Mutating a nanobody against a DUF6471 protein

The target, a DUF6471 domain-containing protein from Aliarcobacter skirrowii: MIIYDTLPRNIVKSNMKLRGISSKQMVELLKLKGIEMDVKSFNNKMYRGSFSAVFFIKCLKAMNVKSIELDIFDEESFV

The starting nanobody, numbered sequentially along its chain: DVQLVESGGGLVQPGGSLRLSCAASESIVSIEDLAWYRQGPGEQRELVAVILINGFDNYADSVKGRFTISRDNAKNMVYLLMSNLRPEDTAVYYCNRTDKDPWGQGTQVTVSS

The site is largely helical. The target offers hydrophobic Ile21, Leu29, Leu32 and Met63, along with polar Gln25 and Asn64 and charged Arg19, Glu28, Lys31 and Lys33. All structures and binding effects here come from prediction, with nothing measured in a laboratory. Each variant is built on and compared with the best design so far, called the template.

The binder's Asp57, in CDR2, has no steady contact with the target. Would you expect aspartate 57 to asparagine to help the binder engage? No, it is predicted to hinder engagement. The variant has no reliable pose, and the contacts do not explain why removing this charge matters.

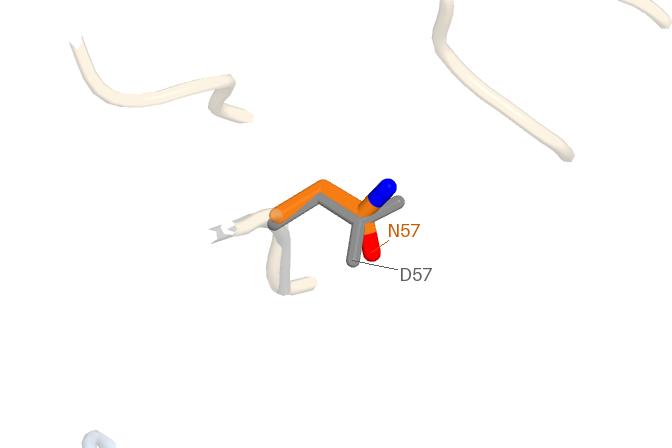
Aspartate 57 to asparagine, laid onto the template's pose with no target residue close enough to draw; close-ups show old side chains gray, new ones orange and target residues blue. In every panel, a dashed line is a polar contact in that particular model; the description keeps to bonds found in a majority of the models.

In CDR2, Leu52 rests against the target's Gln25 and Leu29, while Asn58 touches target Leu32 and hydrogen-bonds to the backbone of target Lys61 and Ala62. How do leucine 52 to histidine and asparagine 58 to glutamate affect affinity? Predicted affinity falls sharply, and no convincing pose remains. Histidine may suit the greasy surface poorly, and glutamate cannot donate hydrogen bonds to backbone carbonyls, but the two effects cannot be separated.

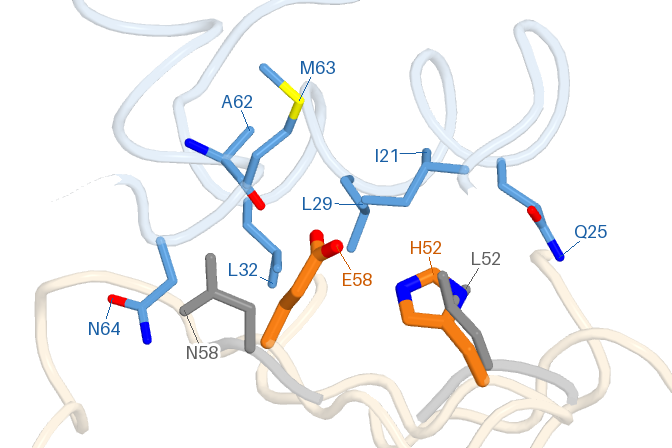
Leucine 52 to histidine and asparagine 58 to glutamate, laid onto the template's pose near target Gln25, Leu29, Leu32 and Ala62.

Next come leucine 52 to glycine, at that same contact, and lysine 100 to threonine, at a CDR3 position with no steady partner. Is this variant affinity-enhancing, affinity-reducing or neutral? It is predicted to be strongly affinity-reducing, with an uncertain pose. Glycine leaves no side chain to cover target Leu29, a plausible cause, though Thr100 may contribute.

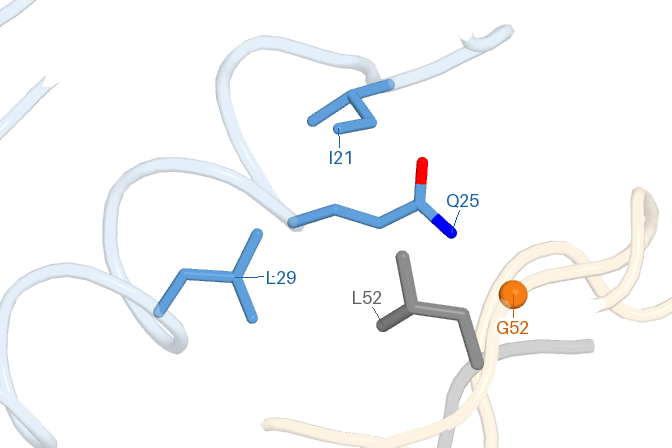
Leucine 52 to glycine, with target Ile21, Gln25 and Leu29.

The binder's Val29, in CDR1, makes no lasting target contact. What is the binding outcome of valine 29 to leucine? Modelled binding is impaired. The leucine also stays off the target, but Asn58 loses its packing against target Leu32, and Asp99 loses its salt bridge to target Lys31. The larger side chain may act indirectly by shifting the loops.

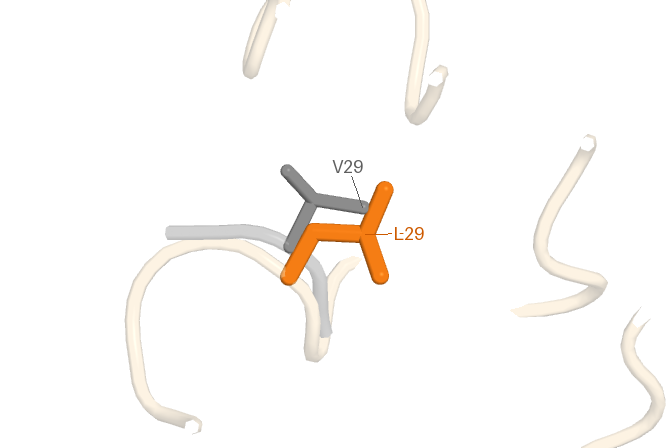
Valine 29 to leucine, with the old binder laid onto the new pose and no target residue close enough to draw.

Asp33, in CDR1, hydrogen-bonds to the target's Gln25. Does aspartate 33 to serine reduce affinity? No, predicted affinity increases, and this variant becomes the template. Ser33 has no steady contact, but the binder's neighboring Glu32 takes up a hydrogen bond to Gln25, while Tyr59 loses its backbone bond to target Lys33. A small, neutral residue may sit more comfortably near the target's acidic Glu28.

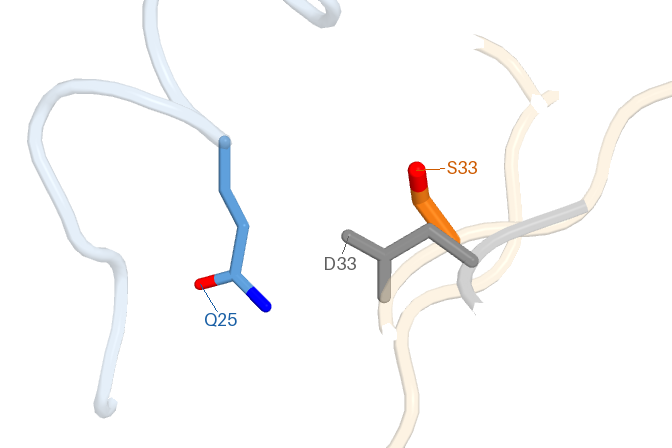
Aspartate 33 to serine, with target Gln25.

Asn58 still lies against target Leu32 and bonds to the backbone of target Lys61 and Ala62. Would asparagine 58 to arginine make the binder better? Probably not; it looks far worse in the prediction and has no dependable pose. Like the glutamate tried earlier, arginine is long and charged, which may not suit a spot so close to the target's backbone.

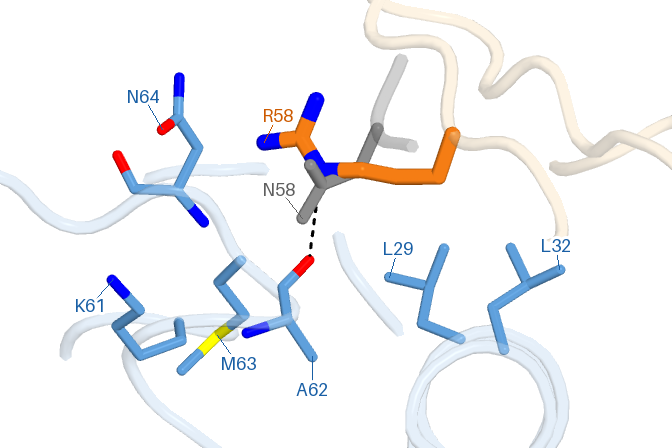
Asparagine 58 to arginine, with target Leu29, Leu32 and Lys61 through Asn64.

In this template the binder's Glu32 bonds to target Gln25, and Asp99, in CDR3, has no steady contact. Would you expect glutamate 32 to leucine with aspartate 99 to isoleucine to help engagement? No, the pair is predicted to hinder it greatly. The new leucine lies against Gln25 but cannot hydrogen-bond with its side chain, and Ile99 finds no partner. Either greasy replacement could be costly along this polar edge.

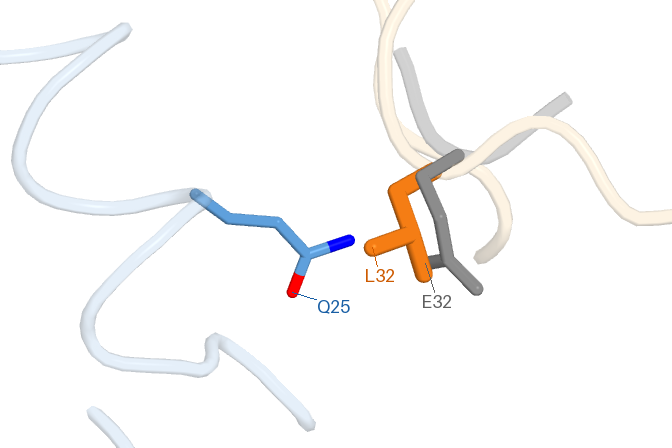
Glutamate 32 to leucine, with target Gln25.

In CDR2, Val50 sits on the target's Leu29 and Leu32, and Tyr59 only grazes target Leu32 and Lys33. What do valine 50 to serine and tyrosine 59 to alanine do to affinity? Computed affinity drops steeply. Ser50 scarcely reaches the leucines, and Ala59 remains marginal. Lost hydrophobic packing at position 50 is the visible change, although removing the tyrosine ring may also matter.

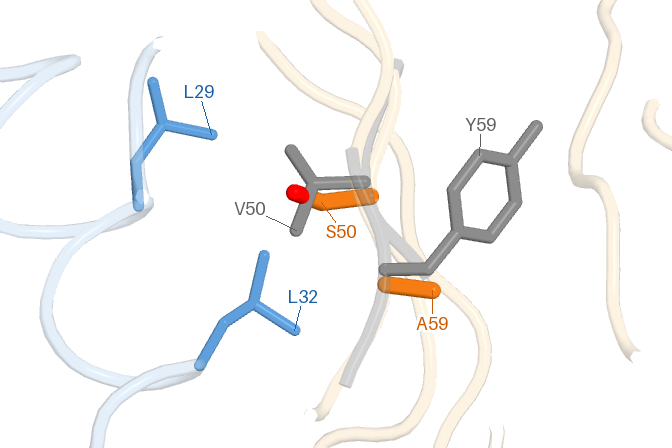
Valine 50 to serine and tyrosine 59 to alanine, with target Leu29 and Leu32.

Leu52 meets target Gln25 and Leu29, and Asp99 remains unpaired. How would you classify leucine 52 to tyrosine with aspartate 99 to serine? The pair is predicted to be affinity-reducing. Tyr52 keeps the same partners and Ser99 has none. However, Leu47 comes away from target Lys31, Val50 comes away from target Leu32, and Asn54 loses its bond to the backbone of target Gly20. The bulkier ring may pry the surfaces apart, though its effect is not isolated.

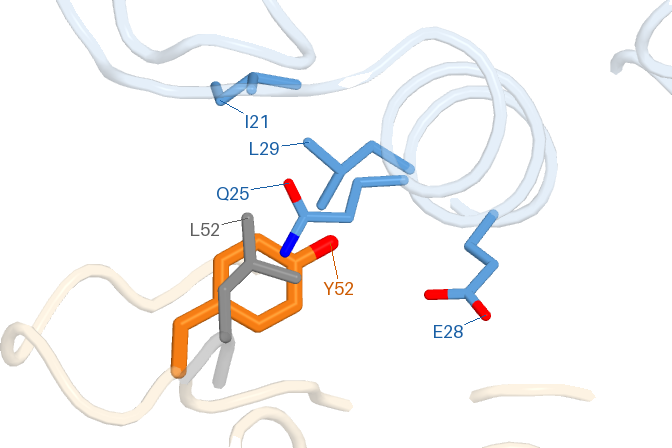
Leucine 52 to tyrosine, with target Ile21, Gln25, Glu28 and Leu29.

Ile53, in CDR2, just brushes target Gln25, while Asn58 contacts target Leu32, Lys61 and Ala62. What is the outcome of isoleucine 53 to proline with asparagine 58 to serine? Predicted binding improves, and both mutations enter the template. Pro53 stays peripheral, and Ser58 keeps only the bond to the Ala62 backbone. Phe56 now reaches target Arg19, Tyr59 regains its backbone bond to target Lys33, and the binder's Lys64 no longer crowds that like charge. Proline may steady the loop, serine may let it settle closer, or both.

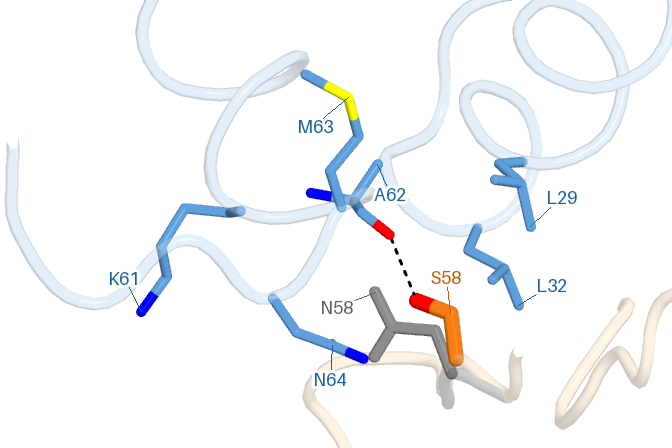
Asparagine 58 to serine, with target Leu29, Leu32 and Lys61 through Asn64.

The binder's Ser33 now lightly touches target Gln25, and Thr98, in CDR3, rests on target Glu28. Do serine 33 to leucine and threonine 98 to isoleucine reduce affinity? Yes, predicted affinity decreases greatly. The new residues keep much the same contacts, but Leu47 loses target Lys31 and Asn54 loses its bond to target Gly20. Both mutations trade a hydroxyl for hydrocarbon, probably a poor match for the glutamine and glutamate opposite.

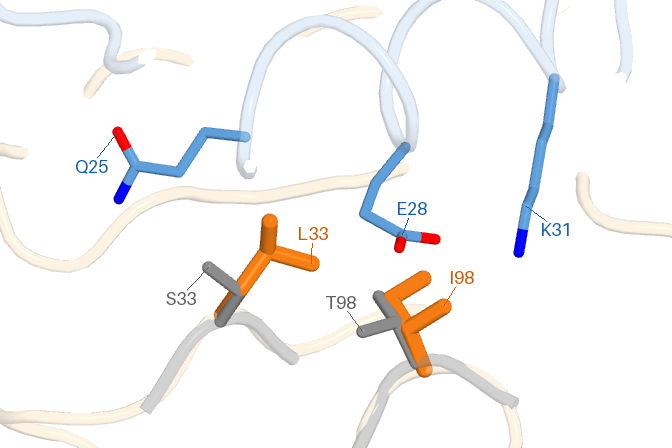
Serine 33 to leucine and threonine 98 to isoleucine, with target Gln25, Glu28 and Lys31.

Here Leu52 contacts target Gln25, and Phe56, in CDR2, nestles among target Arg19, Ile21, Leu29, Met63 and Asn64. Would leucine 52 to phenylalanine with phenylalanine 56 to methionine make the binder better? Probably not; it is predicted to be worse. Phe52 adds contact with Leu29, and the binder's Glu32 forms a salt bridge with target Lys24. Yet Met56 misses Arg19 and Asn64, and Asn54 loses its bond to target Gly20. Methionine may fill the hollow less well, or the ring at 52 may crowd the loop.

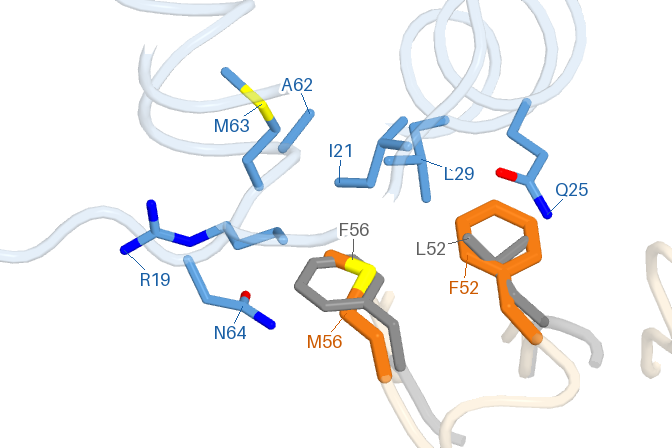
Leucine 52 to phenylalanine and phenylalanine 56 to methionine, with target Arg19, Ile21, Gln25, Leu29 and Met63.

With Phe56 in that same hollow, would you expect phenylalanine 56 to leucine alone to help engagement? No, it is predicted to hinder it severely. Leu56 retains only target Leu29 and Met63. The Asn54 bond to target Gly20 and the Asp99 salt bridge to target Lys31, present in this template, both disappear, and the binder's Lys64 nears target Lys33. Hydrophobicity alone seems insufficient without the ring's breadth.

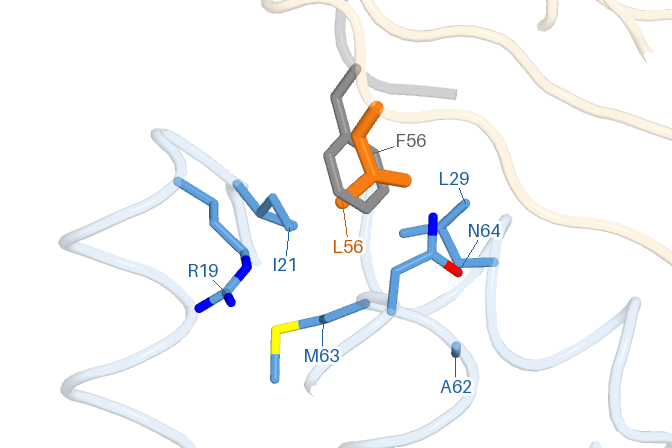
Phenylalanine 56 to leucine, with target Arg19, Ile21, Leu29 and Met63.

Asn54, in CDR2, bonds to the backbone of target Arg19 and Gly20, beside the hollow that holds Phe56. How do asparagine 54 to aspartate and phenylalanine 56 to glutamine affect affinity? Predicted affinity plunges, and the pose becomes unreliable. Aspartate lacks asparagine's hydrogen-bond donor, and glutamine puts a polar group on a greasy surface; either could be enough.

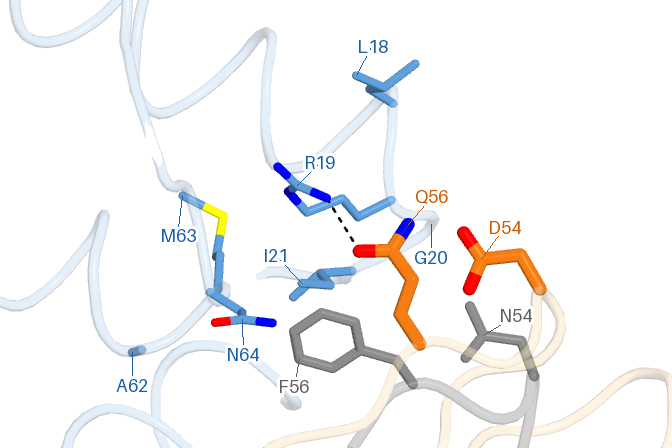
Asparagine 54 to aspartate and phenylalanine 56 to glutamine, with target Arg19, Gly20, Ile21 and Met63.

Val50 covers target Leu29 and Leu32, close to where Phe56 meets target Ile21 and Met63. How would you classify valine 50 to leucine with phenylalanine 56 to tryptophan? The pair is predicted to be strongly affinity-reducing, with no trustworthy pose. Both residues remain hydrophobic but grow, so one or both may overfill the space.

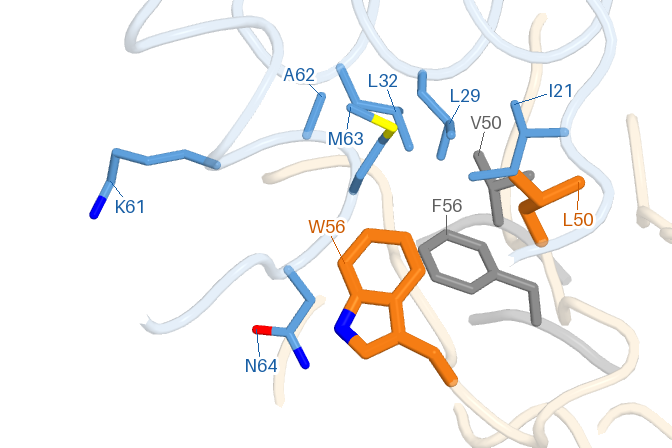
Valine 50 to leucine and phenylalanine 56 to tryptophan, with target Ile21, Leu29, Leu32 and Met63.

Asp57 and Tyr59 now hydrogen-bond through their backbones to target Asn64 and Lys33, respectively. What is the outcome of aspartate 57 to asparagine with tyrosine 59 to phenylalanine? Modelled binding improves, and both mutations are kept. The backbone bonds persist, and Ser58 gains a bond to target Asn64, although the binder's Lys64 again approaches target Lys33. Asn57 alone fared worse in the starting design, so either its new surroundings change its effect or Phe59 supplies the gain.

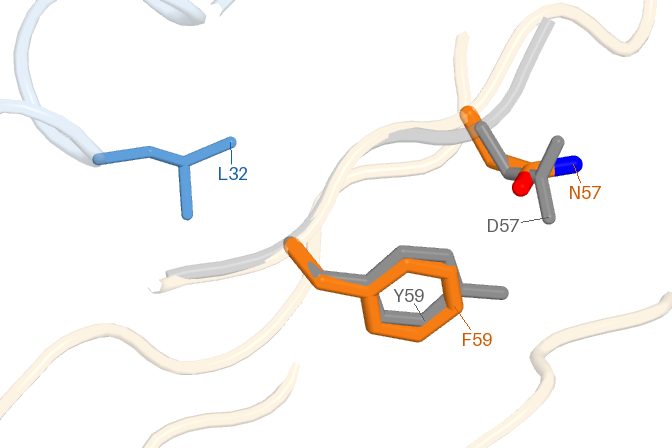
Aspartate 57 to asparagine and tyrosine 59 to phenylalanine, with target Leu32.

That variant is the best overall, with a confidently modelled interface and far better predicted binding than the start. It carries Ser33, Pro53, Asn57, Ser58 and Phe59: DVQLVESGGGLVQPGGSLRLSCAASESIVSIESLAWYRQGPGEQRELVAVILPNGFNSFADSVKGRFTISRDNAKNMVYLLMSNLRPEDTAVYYCNRTDKDPWGQGTQVTVSS

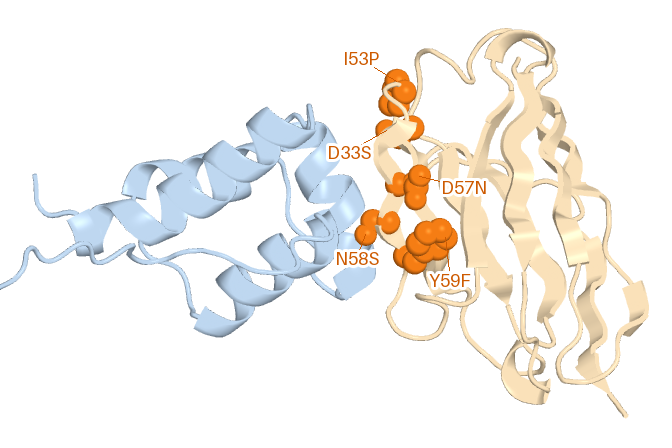
The final complex, with the target pale blue, the binder pale orange and side chains that differ from the start as orange spheres.

The predictions favor a closely fitted hydrophobic center supplied mainly by CDR2. Phe56 has the clearest support, covering target Arg19, Ile21, Leu29 and Met63. Val50 and Leu52 complete the packing on target Leu29 and Leu32, helped by framework Leu47. Every variant that shrank, enlarged or added polarity at 50, 52 or 56 fared worse, though most carried a second mutation.

Around that center, the predictions favor small, neutral polar residues: Asn54 for the target backbone at Arg19 and Gly20, Ser58 for target Ala62 and Asn64, and Ser33 and Thr98 for target Glu28, to which both hydrogen-bond in the final model. Positions 57 and 59 bond through their backbones, while the binder's Asp61 and Asp99 pair with target Lys33 and Lys31. The predictions argue against long charged side chains at 58, against losing the phenylalanine at 56 and, more tentatively, against greasy replacements facing target Gln25 and Glu28.